The target is a DUF1488 domain-containing protein from Pseudomonadota, and the sequence used may cover only one domain. Its site spans helices, strands and loops and mixes hydrophobic with polar side chains.

Target sequence: MGTTPFITVRARRPLTEIEFCAWVAQAVPGDRLEYHRGFLVLDIFPMFARLPDPQRAELARLGSRAFWAAEQGLVHLVQERTGPDQFAYIAVARPKPKAAAVSLSALLLAEQEAA

The starting design is a 65-residue minibinder: MSNEEKVKLLFKYLKKEYKKYKRKLGEDSKEVKKAKKYMFQLIFSLSDGGTAEIDLDDLDKLFEN

Predicted starting complex, target first:
């Protein structure tokens, strides 16, 4: 019936692991989040990364969390080429398991066991 | 160095790390799991628009010679 109006927010900051986890905790199945644009594996490896190290490390945590979430069945990951060696990395929310806790805290703590 | 060359070096590096730590610390070590995780990210980065649900057992095949 009614539709919530979209609010457009100009987000230019890189997404953090914590922001990704918060999104996963609240996402409705079918929701989409572009969590990185670039060439992820080359952006995170110190040998080739062009980011300052604190930002590189944060991106590496984000990428690791996204793959963990996919392994848990919370999202599926889509990669779309946007140009030569340029990709958009997108998480698509899946239905959450009834038996699993999907709080922000649970998502953060669970990575320690999977890492 | 081209991105293609960087990817080839990463494959070689990750295979070397995997074999070294598997022998020294065993399959369940944090170091082996980290190498598998990075290899998974590498393969996903090379995917052509597909879903990146990769079976971890298939990853082991990538490290065997």
């Amino acid at each position: 019936m009614g539709t919530t109006p979209f609010i457009t927010v100009r987000a230019r900051r890189p997404l953090t692991e914590i922001e990704f986890c918060a999104w996963v905790a609240q996402a409705v199945p079918g929701d989409r989040l572009e969590y990185h644009r670039g060439f992820l594996v080359l952006d995170i490896f110190p040998m080739f990364a062009r980011l300052p190290d604190p930002q590189r490390a944060e991106l590496a945590r984000l990428g690791s969390r996204a793959f963990w979430a996919a392994e848990q069945g919370l999202v599926h990951l889509v990669q779309e080429r946007t140009g030569p060696d340029q990709f958009a990395y997108i998480a698509v929310a899946r239905p959450k398991p009834k038996a699993a806790a999907v709080s922000l805290s649970a998502l953060l703590l669970a990575e320690q066991e999977a890492a | 160095m081209s991105n293609e060359e960087k990817v080839k070096l990463l494959f070689k590096y990750l295979k070397k790390e995997y074999k070294k730590y598997k022998r020294k610390l065993g399959e369940d070590s944090k170091e082996v799991k980290k190498a598998k995780k990075y290899m998974f990210q590498l393969i996903f980065s090379l995917s052509d628009g597909g879903t990146a649900e990769i079976d971890l057992d298939d990853l082991d095949k990538l490290f065997e010679n």

All structures and all changes in binding described here are computed, not measured. Each design adds one mutation to the template, the best binder so far, and the mutation is carried forward only if predicted binding improves.

T51I replaces a strand threonine that grazes target L77. With T51I installed, the binder is predicted to be equivalent to the template. Isoleucine rests against target E80, but binder S47 loses its backbone hydrogen bond to target Q79, possibly an even trade.

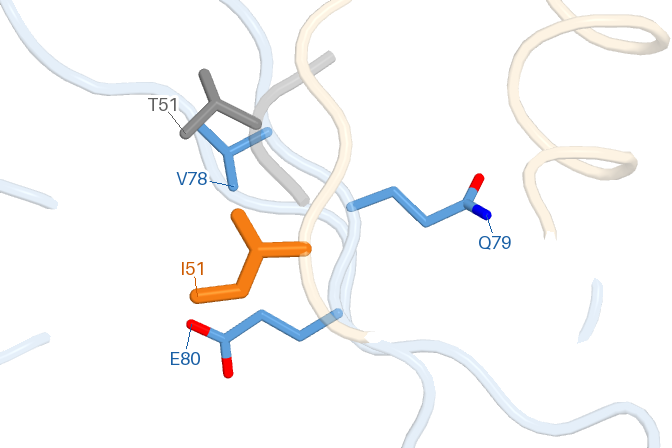
T51I near target V78, Q79 and E80, with the old binder overlaid on the new pose, the old side chain gray, the new one orange and target residues blue. The close-ups each come from a single predicted structure, whose polar contacts are dashed; the text follows the consensus of the predictions, so the two can differ.

S45I alters a helix 2 serine lying against target F39. If it is introduced, binding is expected to weaken. No reliable bound arrangement emerges, which suggests there is little room for a branched side chain here.

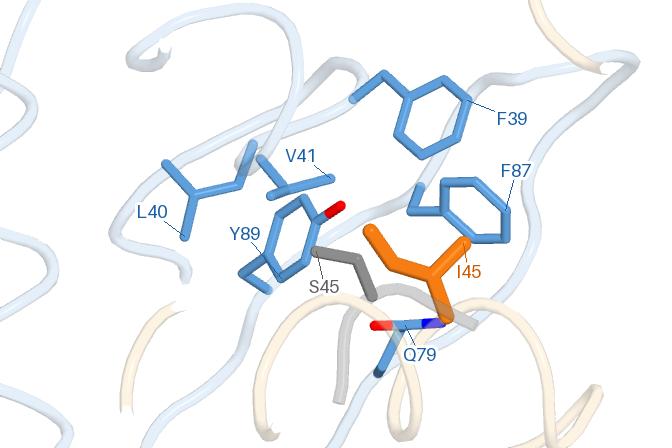
S45I among target F39, V41, Q79, F87 and Y89.

L56M changes a helix 3 leucine in marginal contact with target E71. The variant's modelled binding parallels the template's. Methionine reaches target F67 and E71, though its flexibility may offset the added packing.

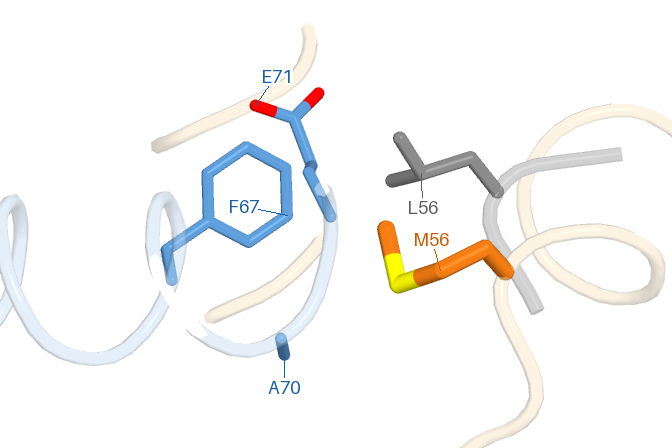
L56M near target F67, A70 and E71, with the old binder overlaid on the new pose.

L9I swaps a helix 1 leucine that brushes target F48. By prediction, the variant probably binds about as strongly as the template. Isoleucine meets that ring more fully, but either aliphatic side chain seems adequate.

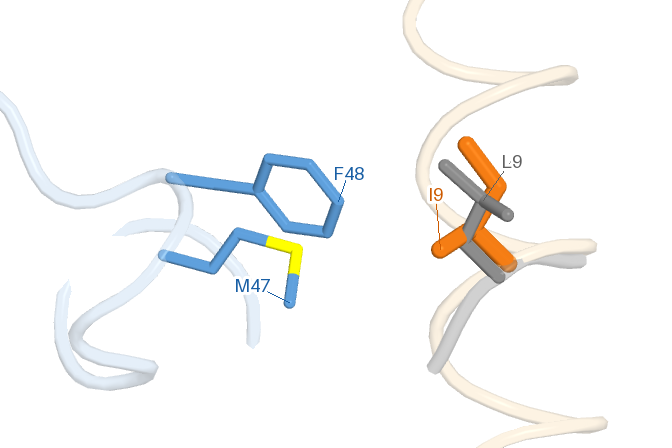
L9I beside target M47 and F48.

K6D reverses the charge of a helix 1 lysine resting on target L42 and F48. With K6D in place, the modelled binder appears to match the template. Aspartate keeps both contacts and forms a salt bridge with target R50. Lost contacts with target Y89 and Q79 elsewhere may cancel the gain.

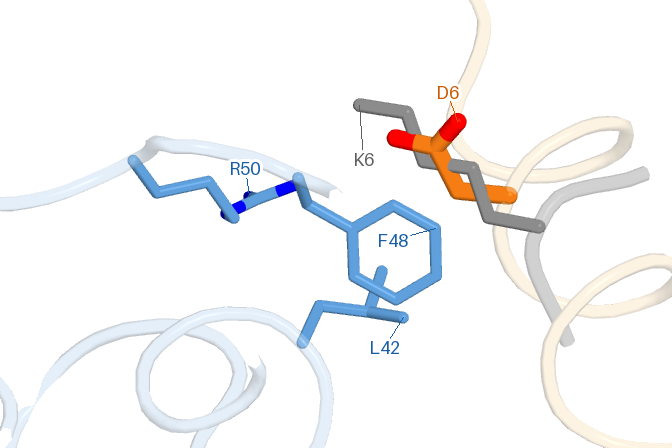
K6D with target L42, F48 and R50.

F44L removes a helix 2 ring that contacts target F67, L77, V78, Q79 and Y89. With leucine installed, the binder is expected to prove equivalent. Of these partners it keeps only Q79, adding a backbone hydrogen bond to it. New hydrogen bonds from binder G50 and E53 to target R81 and H76, respectively, may compensate.

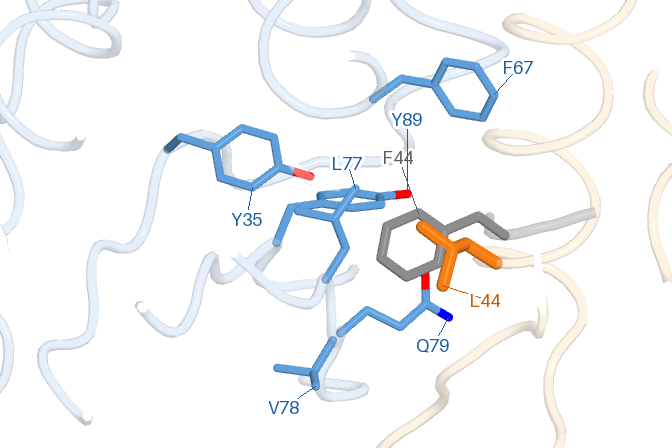
F44L among target F67, L77, V78, Q79 and Y89.

Q41N shortens a helix 2 glutamine that leans on target F67. If it is introduced, predicted binding stays about the same. Asparagine contacts target V41 instead, so the original contact seems dispensable.

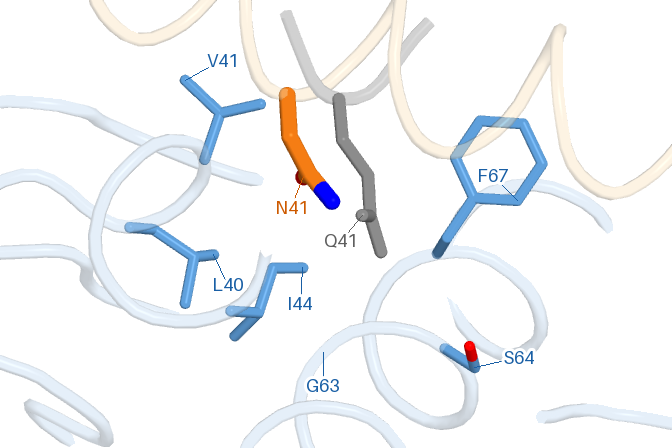
Q41N near target V41, I44, S64 and F67.

N3T replaces a helix 1 asparagine that touches target F39, L42 and D85 and hydrogen-bonds to the last. The variant's computed binding is level with the template's. Threonine gives up target L42 but keeps the rest, its hydroxyl plausibly standing in for the amide.

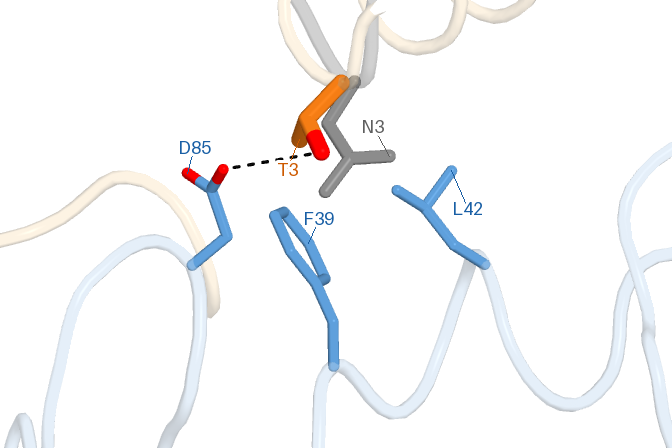
N3T with target F39, L42 and D85.

F44I again replaces the ring that contacts target F67, L77, V78, Q79 and Y89. This variant is predicted to bind more strongly and becomes the template. Isoleucine touches only target Q79, while binder S45 gains target F87, and binder S47 and G50 form backbone hydrogen bonds with target R81. Since leucine is neutral here, smaller size alone is an unlikely explanation. Isoleucine's branching next to the backbone may seat the neighbouring loop better.

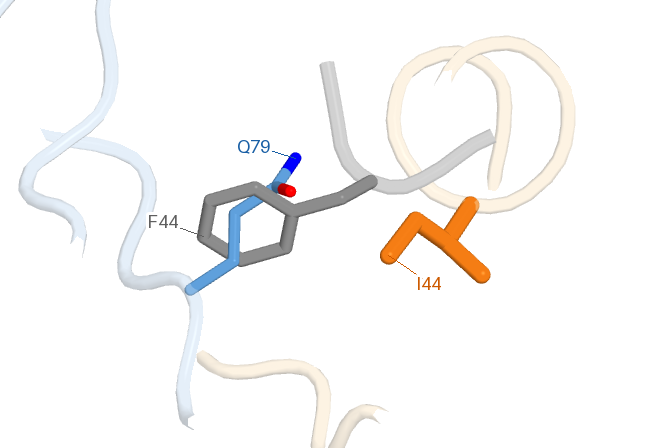
F44I beside target Q79, with the old binder overlaid on the new pose.

L42F enlarges a helix 2 leucine set against target V41. With L42F in place, the modelled binder appears to underperform the template. It cannot be placed on the target with confidence, perhaps because the ring is too bulky.

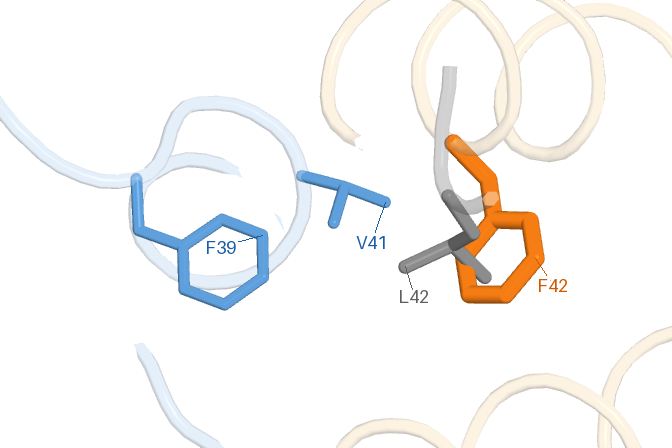
L42F near target F39 and V41.

L42Y puts tyrosine at the same contact with target V41. With it installed, the binder is predicted to be inferior. Tyrosine only skims that valine, and the contacts of binder S45 with target F87 and binder S47 with target R81 disappear, although others form. Both aromatic substitutions point to a space better suited to leucine.

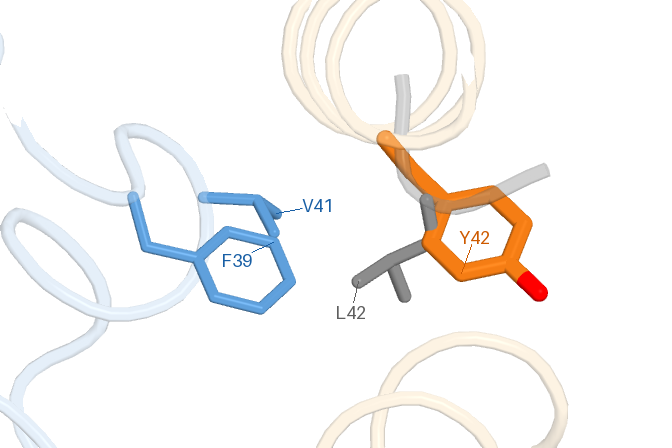
L42Y near target F39 and V41.

L59E places a charge on helix 3, where leucine meets target F67. If it is introduced, binding is expected to change little. Glutamate largely withdraws from the ring, suggesting that this contact is peripheral.

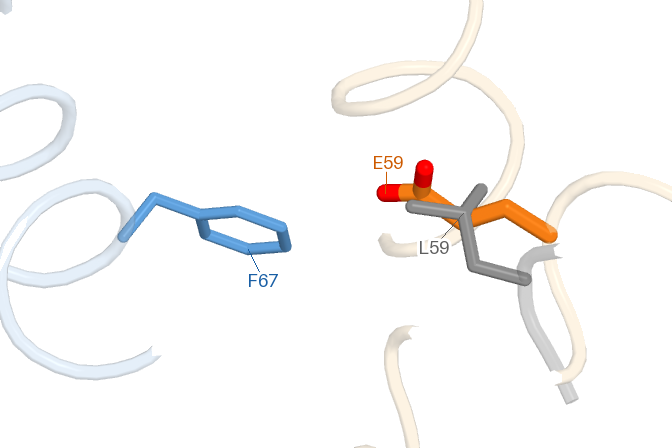
L59E beside target F67.

L56P replaces the helix 3 leucine, which in this template lies against target F67, A70 and E71. The variant's predicted binding far outperforms the template's, and it becomes the new template, retaining F44I. Proline keeps the same partners, while binder K6, Y13 and I54 gain contacts with target L42, F45 and Y89, respectively. Unlike leucine or methionine, proline restrains the backbone, which may organize the beginning of helix 3 and the segment before it.

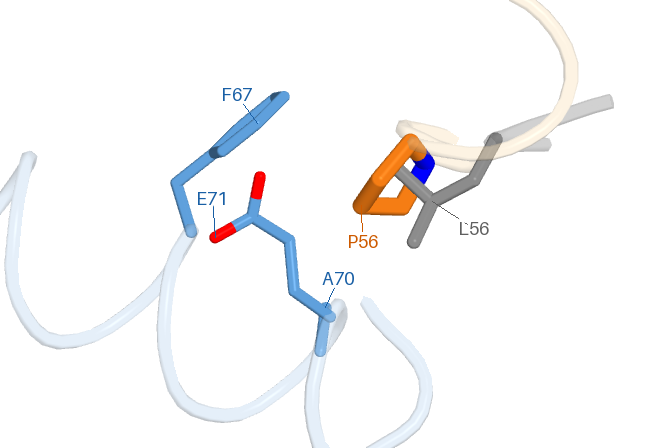
L56P with target F67, A70 and E71.

G49A adds a methyl group to a loop glycine whose backbone hydrogen-bonds to target R81. As modelled, the variant probably binds as strongly as the template. Alanine retains only a faint contact with that arginine, so this particular bond seems expendable.

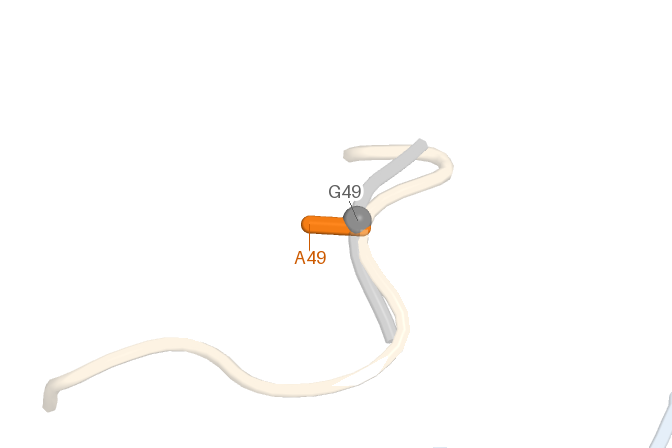
G49A, with no target residue near enough to be drawn.

T51I is now made in a template where the threonine sits against target E80. With it in place, the binder is predicted to fall far short of the template. Isoleucine only grazes target V78, Q79 and E80, and helix 1 loses contacts with target L42, F45 and F48, despite some gains elsewhere. As the mutation is neutral in the starting design, its cost may depend on how the strand is now seated.

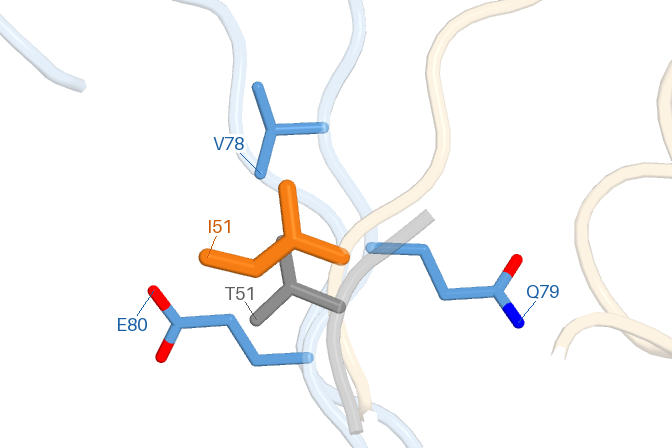
T51I near target V78, Q79 and E80.

L10V shortens a helix 1 leucine that rests on target F45 and M47. With valine installed, the binder is expected to prove far inferior. Valine contacts target F45 and F48, and binder I54 loses target Y89. Leucine's reach or stronger helix preference may matter here.

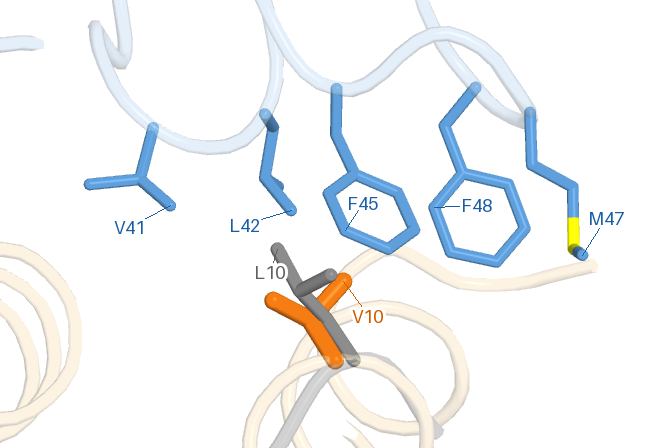
L10V among target V41, L42, F45, M47 and F48.

N3D gives a negative charge to the helix 1 position touching target L42 and D85. If it is introduced, computed binding weakens sharply. Aspartate forms a salt bridge with target R50 but lies close to the acidic target D85. Repulsion is a plausible cause, consistent with the earlier tolerance of uncharged threonine.

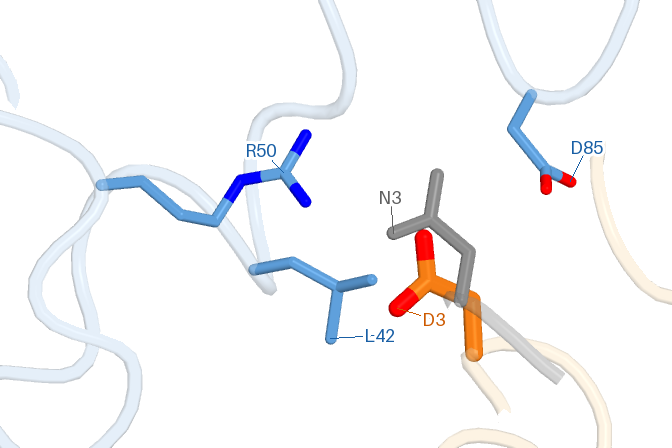
N3D with target L42, R50 and D85.

K37H replaces a helix 2 lysine that hydrogen-bonds to target S64 and lies along target F67. The variant's predicted binding falls far below the template's. Histidine keeps the ring contact but not the hydrogen bond, and binder K6 and V7 lose target L42. The shorter side chain probably cannot serve both partners at once.

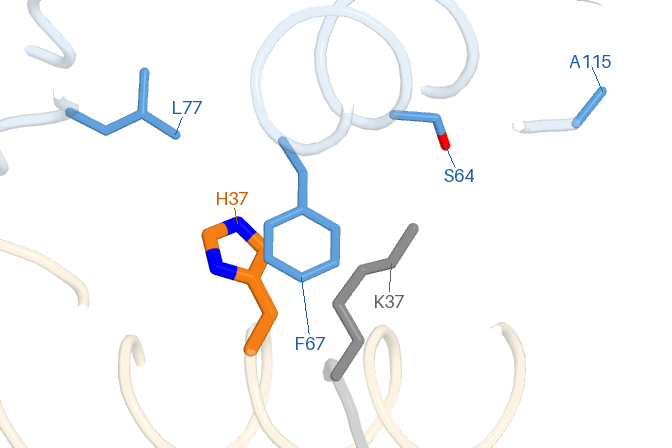
K37H near target S64, F67, L77 and A115.

L10I substitutes an isomer for the leucine on target F45 and M47. The variant is predicted to bind much less strongly. Isoleucine contacts target V41, F45 and F48 but, like valine, misses target M47. Because its size matches leucine's, branching next to the backbone is the likelier shared problem.

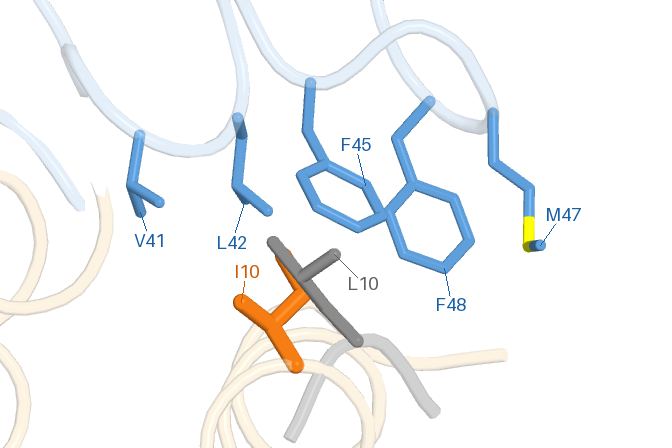
L10I among target V41, L42, F45, M47 and F48.

The best design carries F44I and L56P. It is predicted to bind far better than the starting design, and its interface is modelled with confidence.

Final sequence: MSNEEKVKLLFKYLKKEYKKYKRKLGEDSKEVKKAKKYMFQLIISLSDGGTAEIDPDDLDKLFEN

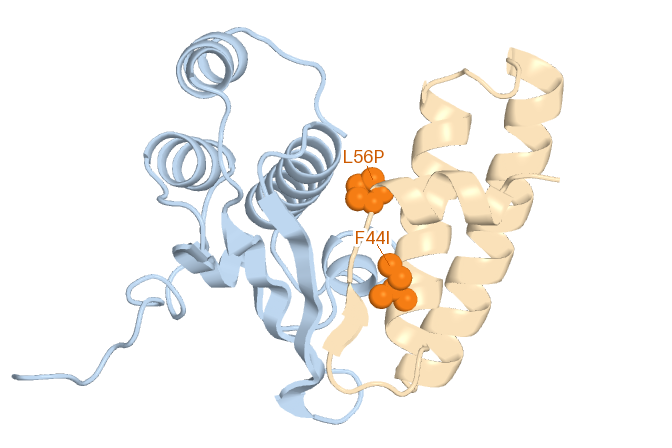
The final complex, with the target pale blue, the binder pale orange and the F44I and L56P side chains as orange spheres.

The predictions favor a binder that covers two hydrophobic patches and pairs with a target strand. On the patch formed by target L42, F45, M47 and F48, helix 1 needs leucine at position 10 rather than valine or isoleucine. Around target F67, the preferred binder residues are proline at 56 and lysine at 37, which also reaches target S64. Binder G50, A52 and I54 pair backbone to backbone with target R81, Q79 and L77, respectively. That arrangement is best served by isoleucine at binder position 44, a small serine at 45 and threonine at 51.

The predictions disfavor aromatic rings at binder position 42, isoleucine at 45, and a negative charge at 3 beside target D85. Binder positions 6, 9, 41, 49 and 59 each tolerate the one substitution tried, although T51I shows that tolerance in one template may not carry over to another.